# Varying an antibody against a bacterial YlxP-like protein, one side chain at a time

The target was a YlxP-like protein from bacteria: MILAQAIIHLELPEVHTLKGRRSVINSLKDRLKAFNISVLDISGSYAKEADIALAWLAHDARQSAQIRQSVERVLERHFGEYLWDLEFEEL

The starting binder was an antibody Fv, the paired variable domains of a heavy chain (HC) and a light chain (LC): VH: EVQLVQSGAEVKKPGASVKVSCKASGYTFVERDMHWVRQAPGQGLEWIGYIRVRKGRATYRRKFQGRVTMTADTSTSTVYMELSSLRSEDTAVYYCARKNLLVRALAYWGQGTLVTVSS VL: DVQVTQSPSSLSASVGDRVTITCRSSQSHEEDDGNNYISWYLHKPGKAPQLLIYEASNRLSGVPDRFSGSGSGTDFTLTISSLQPEDFATYYCQQKSMRQLTFGQGTKVEIK

Predicted structure:
């Protein structure tokens, strides 16, 4: 059994308000719903940056990598207009 | 436990280059990024940049753009920082450092590498 | 680039004193930013820097409770409620913005 944690960092240079950032974050959360991933907004007060914590369970490292790759595909396909990073850790 | 072990002290002449290594253990190397920070004698801590190990891409503080190169070797779990066109003001202790994931701050530090640039 | 200014640059204090160090960010003037990305570090000669406080006010596990952080927006403080002999060090605040990390210039705390 694998417990994985991850942080998505987004740079949102054209967002000027926390409301605008919340809209982007909600779109990301909605697209991650299909993957049985816990998703928590941990962003600070700077509207042009977002940080999103993720956690998931997997049976083994291969399944965990498939979940991570699915998250990356969502970011690439639907959030590619933003600069993003993904860091992760398997426990 | 997370450990970052750096290469030994170096003495260089102005105009030369130096390449400092940072060997990581205690975690899956490609999952996490690595930062570099220095402190010149009598000066404060200065962030140099970081490398995204999994992607092999780095972001540098503008002051160092063009003189610094960060690379990673996944086969040895080692990050390198190379600084070229050395000047006397580059004399410093150089640290590699890694964030704690959920804390999002530099919680793990190498022991430091003294680089001395002297004529 | 974000600029971060600490005050004072140095101070002398006795064991048991309350010490306050301030950190001011030059963070943007038109953004709704209550910047909580400030971290505080302790640094002693010959040792690696040590993280004390993250996200302005959270103490890292193992850090004594005499250390506390506070503040929001552009102004932040580190407080040592009762200075101990081992607290002689230089303290740095550090801000993150847009993948850039910026350290303050440091505050050297000397024990009299």
């Amino acid at each position: 059994m694998i417990l994985a944690q991850a942080i998505i960092h987004l740079e949102l240079p054209e967002v000027h308000t926390l409301k605008g950032r919340r809209s982007v974050i909600n779109s990301l959360k909605d697209r991650l719903k299909a993957f049985n991933i816990s998703v928590l907004d941990i962003s600070g007060s700077y509207a042009k940056e977002a940080d999103i914590a993720l956690a998931w369970l997997a049976h083994d490292a291969r399944q965990s990598a498939q979940i991570r790759q699915s998250v990356e595909r969502v970011l690439e396909r639907h959030f590619g207009e933003y600069l993003w990073d993904l860091e992760f850790e398997e426990l | 436990e997370v450990q970052l072990v750096q290469s030994g002290a170096e003495v260089k002449k102005p105009g030369a280059s130096v390449k400092v290594s940072c060997k990581a253990s205690g975690y899956t190397f490609v999952e996490r990024d690595m930062h570099w920070v220095r402190q010149a004698p009598g000066q404060g801590l200065e962030w140099i940049g970081y490398i995204r190990v999994r992607k092999g891409r780095a972001t540098y503080r503008r002051k160092f753009q063009g003189r610094v190169t960060m690379t990673a070797d996944t086969s040895t779990s080692t990050v390198y920082m190379e600084l070229s066109s050395l000047r006397s003001e580059d004399t410093a202790v150089y640290y590699c450092a890694r964030k704690n994931l959920l804390v999002r701050a530099l919680a793990y530090w190498g022991q430091g590498t003294l680089v001395t640039v002297s004529s | 680039d974000v600029q971060v200014t600490q005050s004072p640059s140095s101070l002398s204090a006795s064991v048991g004193d309350r010490v306050t160090i301030t950190c001011r960010s030059s963070q943007s003037h038109e953004e709704d930013d209550g910047n909580n990305y400030i971290s505080w570090y302790l640094h002693k000669p010959g040792k690696a820097p040590q993280l004390l406080i993250y996200e302005a006010s959270n103490r890292l596990s193992g850090v004594p409770d005499r250390f506390s952080g506070s503040g929001s927006g552009t102004d932040f403080t580190l407080t040592i409620s009762s200075l101990q002999p081992e607290d002689f060090a230089t303290y740095y605040c550090q801000q993150k913005s847009m993948r850039q990390l910026t350290f303050g210039q440091g505050t050297k705390v000397e024990i009299k």

The site lay mostly on the target's strands and neighbouring loops. It included an acidic stretch containing D85, E87 and E89, with W84 and F88 among them. Another strand contributed Q5, I7, H9 and E11, while the loop around I42 to Y46 led into E49 and D51.

All structures and binding outcomes here were computed, not measured. Antibody residues carry an HC or LC label, and unlabelled residues belong to the target. Numbering runs sequentially along each chain and follows no antibody scheme. Each step made a change to the best variant so far, called the working design, and was compared with it.

## 1. HC R32Y

In predicted binding, the HC R32Y variant fell far short of the starting design. The arginine, in the first heavy-chain binding loop (CDR-H1), had formed salt bridges with the target's E87 and E89. With tyrosine there, the antibody could not be placed reliably on the target, so there were no new contacts to interpret. Losing a positive charge beside these carboxylates was a plausible part of the cost. The change was dropped.

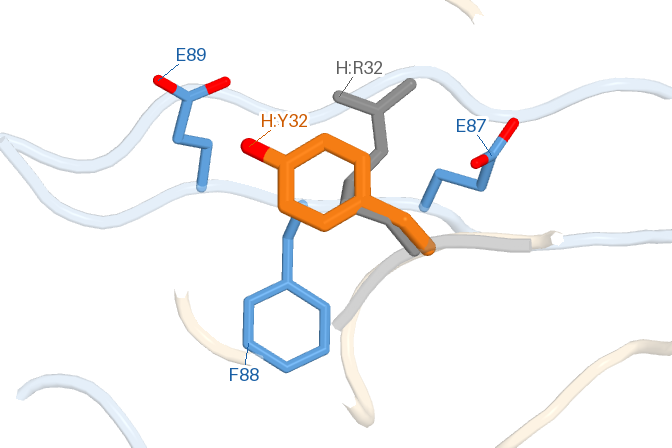
HC R32Y near the target's E87, F88 and E89, with the variant laid onto the earlier design's pose and the old side chain in gray, the new one in orange and target residues in blue. These views use one predicted model apiece and draw its polar contacts as dashes; the text counts only contacts that most of the models share.

## 2. HC K55M

After HC K55M, modelled binding remained comparable. The lysine, in CDR-H2, had only grazed the target's W84. Methionine settled against that tryptophan, and elsewhere the backbone of LC N35 gained a hydrogen bond to S45. A flexible, nonpolar side chain is a reasonable partner for an aromatic ring, but the added contact brought no clear benefit, and the working design kept its lysine.

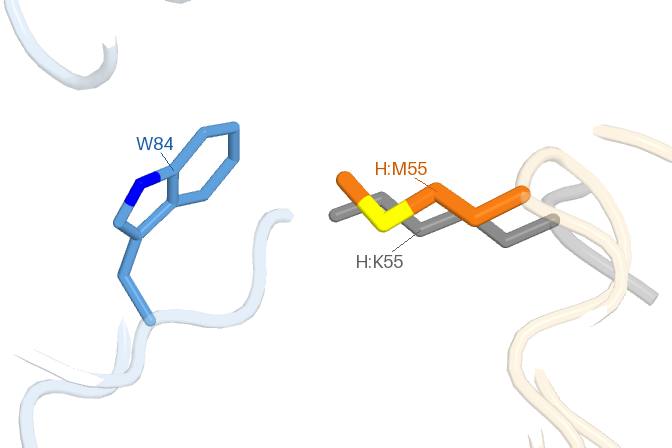
HC K55M beside the target's W84.

## 3. HC L101I

According to the prediction, the HC L101I variant bound far worse than the working design. This CDR-H3 leucine had rested against Q5, I7, E87 and F88, spanning separate strands of the target. The isoleucine variant gave no dependable bound arrangement.

Leucine and isoleucine have the same size and similar hydrophobicity, but isoleucine branches closer to the backbone. The result suggested that shape mattered here, either for fitting the target surface or for holding the loop's conformation. Leucine stayed.

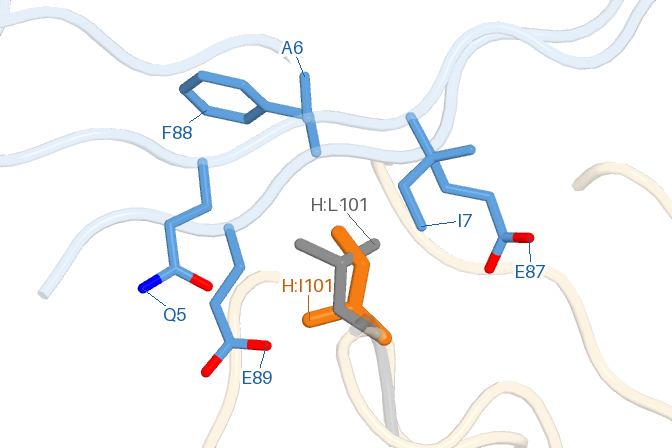
HC L101I with the target's Q5, A6, I7, E87, F88 and E89.

## 4. LC K96R

The computed verdict on LC K96R was greatly improved binding. The lysine, in CDR-L3, had made only glancing contact with H9 and E49. Arginine formed salt bridges with E49 and D51. Across the interface, HC R54 also came to rest against F88, and HC L101 against E89.

Both side chains are positive, so the gain probably came from geometry. Arginine reaches a little farther, and its broad guanidinium group can donate hydrogen bonds in several directions, which suits neighbouring carboxylates. LC K96R entered the working design.

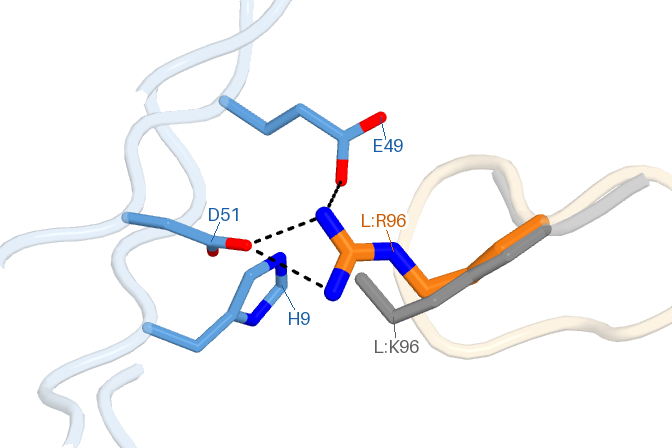
LC K96R with the target's H9, E49 and D51.

## 5. HC R32Q

Binding-wise, the HC R32Q variant was predicted to be impaired. Arginine had lain against E87 and paired with the charges of E87 and E89. Glutamine instead made a hydrogen bond to the backbone of F88. Elsewhere, HC R54 lost its packing against F88, and HC R104 lost its hydrogen bond to the I42 backbone. A neutral polar group could still find a partner here, but apparently could not make up for the salt bridges. The arginine was retained.

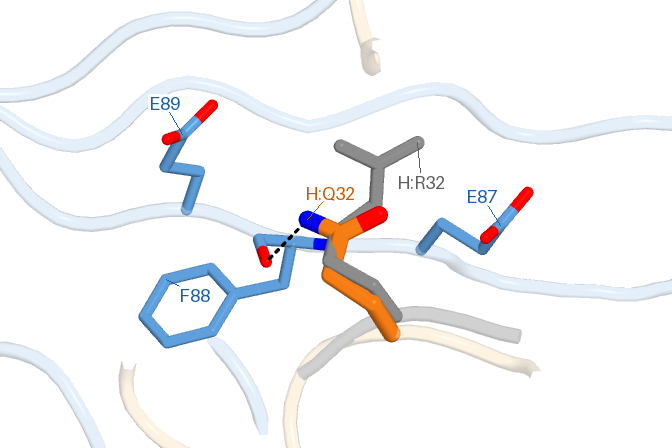
HC R32Q near the target's E87, F88 and E89.

## 6. LC Q27L

The LC Q27L variant was expected to bind about as well as the working design. The glutamine, in CDR-L1, had just brushed Y46, and leucine made no consistent contact with the target. The position seemed too peripheral for a swap from polar to hydrophobic to matter, and the change was not carried forward.

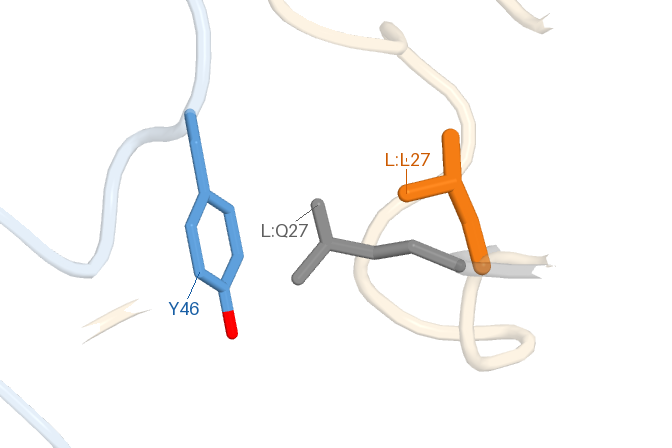
LC Q27L and the target's Y46.

## 7. HC D33N

The HC D33N variant outperformed the working design in predicted binding. The aspartate, in CDR-H1, had packed against E87 and hydrogen-bonded to it through its own backbone, at the price of holding a negative charge near that glutamate. Asparagine kept the packing and the backbone bond, removed the charge and added a hydrogen bond to D85.

There was a trade, since HC R52 and LC R99 lost their salt bridges to D85. The likely reading was that relief from repulsion, together with the new hydrogen bond, outweighed those losses. HC D33N joined LC K96R in the working design.

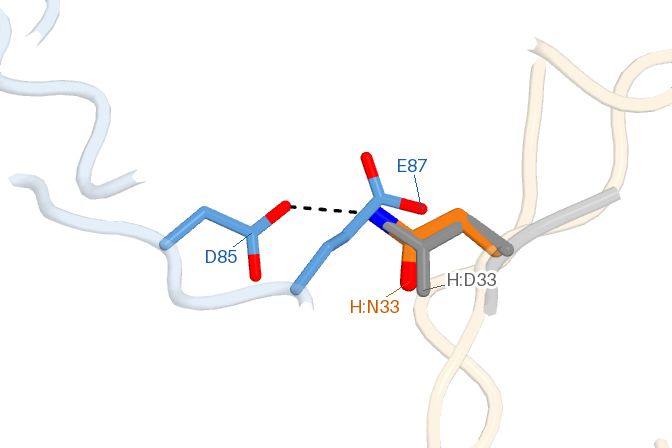
HC D33N beside the target's D85 and E87.

## 8. HC R32F

Modelled binding deteriorated after HC R32F. Phenylalanine lay against E89, replacing arginine's packing with E87 and its salt bridges to E87 and E89. Other contacts appeared: HC Y50 hydrogen-bonded to D85, and LC D32 and LC N35 leaned on Y46. These evidently did not compensate. As with glutamine, the result pointed to a need for positive charge at this spot, and the change was set aside.

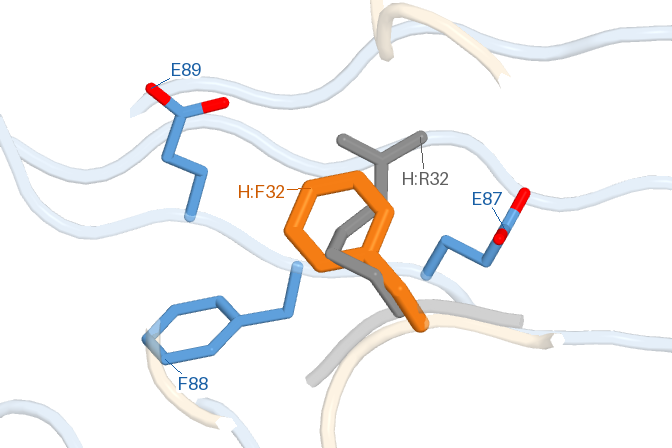
HC R32F near the target's E87, F88 and E89.

## 9. LC R96K

The prediction had the LC R96K variant binding worse than the working design. Returning to lysine preserved the salt bridge with E49 but gave up the one with D51. Elsewhere, HC K55 gained packing with W84 and LC R99 with L83, while LC D32 lost its contact with S45.

This reversal agreed with step 4, now with HC N33 present, and suggested that reaching D51 as well as E49 was part of arginine's advantage. LC R96 stayed.

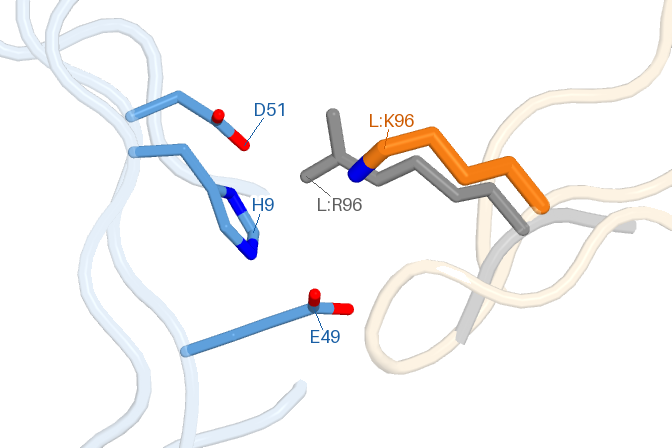
LC R96K with the target's H9, E49 and D51.

## 10. LC R96Y

For LC R96Y, the computed verdict was sharply reduced binding. Tyrosine packed against H9, and the salt bridges to E49 and D51 disappeared. Nearby, LC Y37 took over from HC R104 in hydrogen-bonding to the I42 backbone. HC R104 gained packing with I7, as did HC K55 with W84.

Among the residues tried here, arginine ranked above lysine, and tyrosine fell furthest. That order fitted a position where both charge and reach counted and where a ring was a poor substitute. The working design kept arginine.

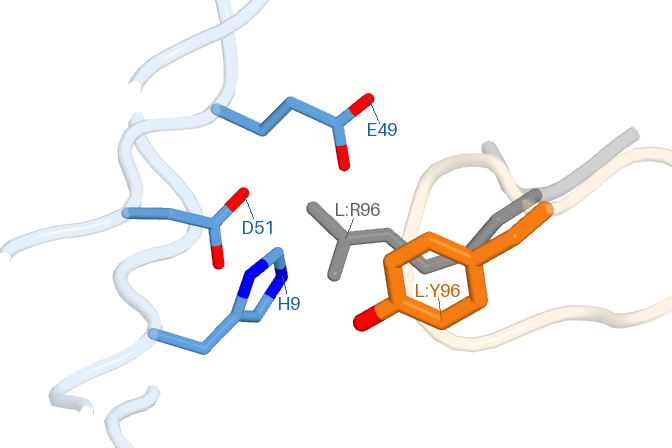
LC R96Y with the target's H9, E49 and D51.

## 11. HC R52S

As for predicted binding, the HC R52S variant was essentially unchanged. This CDR-H2 arginine had hydrogen-bonded to the W84 backbone and rested against D85. Serine made a hydrogen bond to D85, and the antibody shifted on the target.

In the new position, HC E31 moved away from E90 and formed a salt bridge with R68, while HC R54 packed against L86 and bonded to its backbone. Against that, HC N33 lost its hydrogen bond to D85, and LC R96 its salt bridge to E49. The gains and losses may have roughly cancelled. The change was not adopted.

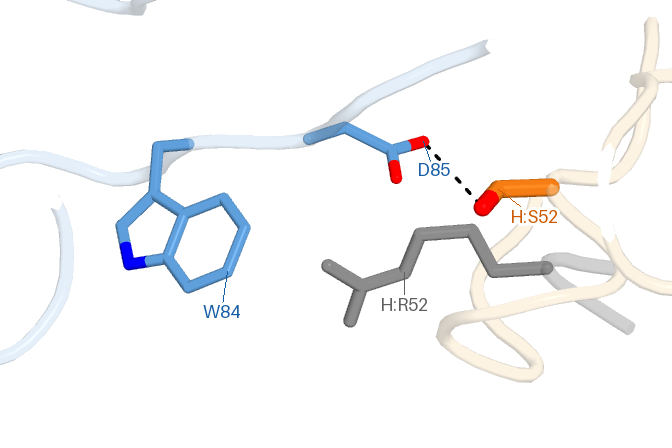
HC R52S beside the target's W84 and D85.

## 12. HC R32Y

Tried again with LC K96R + HC D33N in place, HC R32Y was predicted to bind far worse than the working design. Arginine had still been packing against E87 and bridging to E87 and E89, and the tyrosine variant once more yielded no trustworthy placement. Loss of charge fitted every substitution tried here, though the contacts did not explain why tyrosine cost more than the closely related phenylalanine. Arginine remained.

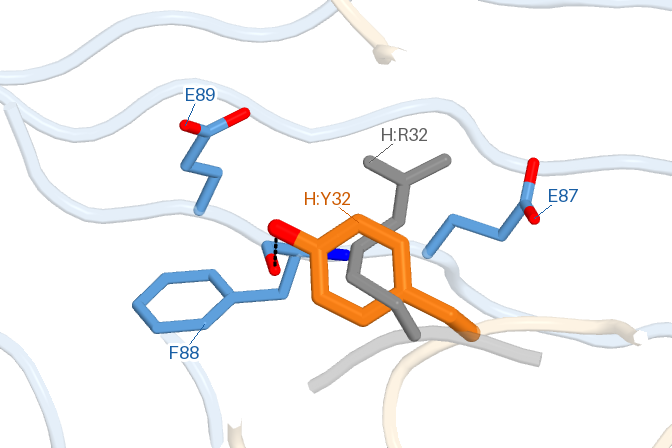
HC R32Y with the target's E87, F88 and E89.

## 13. HC E31D

The HC E31D variant surpassed the working design in modelled binding. The glutamate, in CDR-H1, had packed against F88 and shared a backbone-to-backbone hydrogen bond with it, but its charge sat close to the target's E90. Aspartate kept the F88 contacts without that close approach. Elsewhere, LC R99 regained its salt bridge with D85, and LC D32 lost its packing against S45.

Aspartate carries the same charge on a side chain one carbon shorter, so the benefit may have come from drawing that charge back from E90. HC E31D was carried forward.

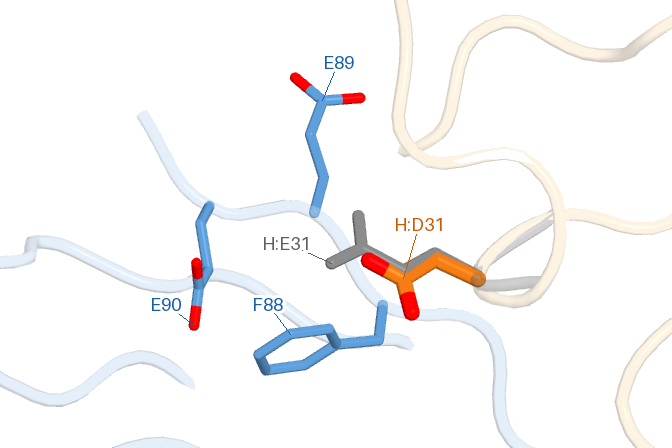
HC E31D near the target's F88, E89 and E90.

## 14. HC R98L

After HC R98L, predicted binding stayed about level. This arginine, at the base of CDR-H3, had only skimmed E89, and leucine had no lasting contact with the target. HC Y50 gained packing with D85 and HC K55 a salt bridge with E76, while HC N33 lost its hydrogen bond to D85. An arginine that was merely near an acidic residue appeared to contribute little. With no clear gain, the working design was left as it was.

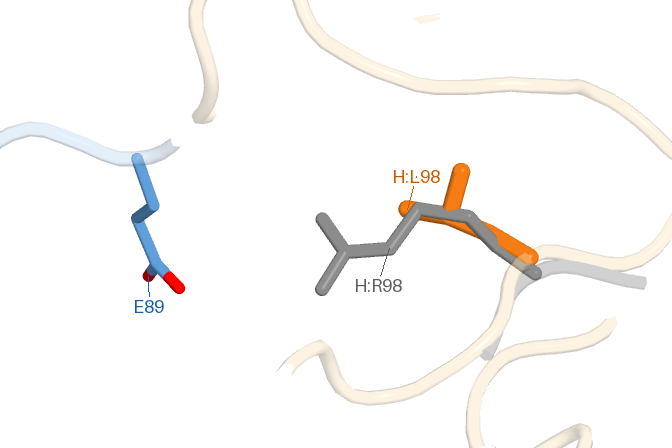
HC R98L and the target's E89.

## 15. HC R104Y

By the prediction, the HC R104Y variant bound far worse than the working design. This CDR-H3 arginine had packed against I42 and D51, hydrogen-bonded to the I42 backbone and formed a salt bridge with D51. Tyrosine offered only packing, against I7 and I42, and the antibody moved on the target.

New salt bridges joined HC D31 to R68 and HC R98 to E89, and LC Y37 bonded to the I42 backbone. Packing was lost between HC R32 and E87, HC R54 and R68, and HC L102 and I7. Arginine's mix of nonpolar contact, hydrogen bonding and charge probably anchored this region in a way the ring could not. The change was rejected.

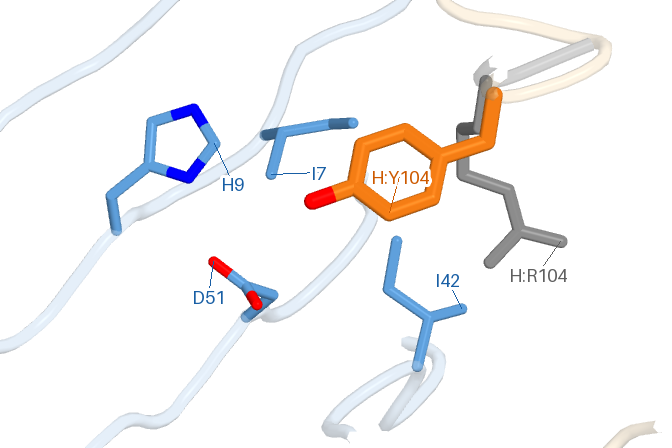
HC R104Y with the target's I7, H9, I42 and D51, with the old binder laid onto the new pose.

## The top-ranked design

The best variant of the series came from step 13 and combined HC E31D + HC D33N + LC K96R. Its predicted binding was far better than that of the start, and its interface was modelled with confidence.

Its sequence was: VH: EVQLVQSGAEVKKPGASVKVSCKASGYTFVDRNMHWVRQAPGQGLEWIGYIRVRKGRATYRRKFQGRVTMTADTSTSTVYMELSSLRSEDTAVYYCARKNLLVRALAYWGQGTLVTVSS VL: DVQVTQSPSSLSASVGDRVTITCRSSQSHEEDDGNNYISWYLHKPGKAPQLLIYEASNRLSGVPDRFSGSGSGTDFTLTISSLQPEDFATYYCQQRSMRQLTFGQGTKVEIK

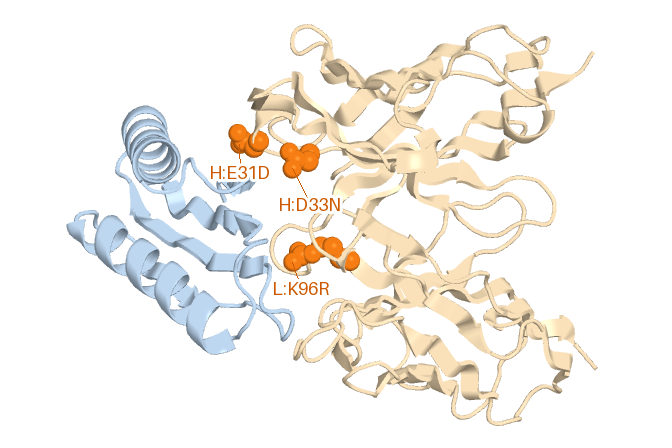
The whole final complex, with the target in pale blue, the binder in pale orange and the side chains changed by HC E31D + HC D33N + LC K96R as orange spheres.

## What this target wants from a binder

The predictions favored arginines placed directly against the target's carboxylates: HC R32 at E87 and E89, LC R96 at E49 and D51, and HC R104 at D51 and the I42 backbone. Every replacement tried at these positions lowered predicted binding, including aromatic rings at each and even lysine in place of LC R96. Placement seemed to matter more than overall charge, since HC R52, HC K55 and HC R98 could each be swapped for a neutral residue with little effect.

Between those charged contacts, the models preferred leucine over isoleucine at HC 101, lying across Q5, I7, E87 and E89. HC L102, LC Y37, LC M98 and LC R99 also lined the final interface, but they were never varied, so their preferences remained open.

Along the acidic strand, the predictions favored keeping the CDR-H1 backbone hydrogen bonds while easing repulsion, with a neutral asparagine at HC 33 and the shorter aspartate at HC 31. The things to avoid were acidic side chains reaching toward E87 or E90, isoleucine's early branch at HC 101, and trading a well-placed arginine for ring packing.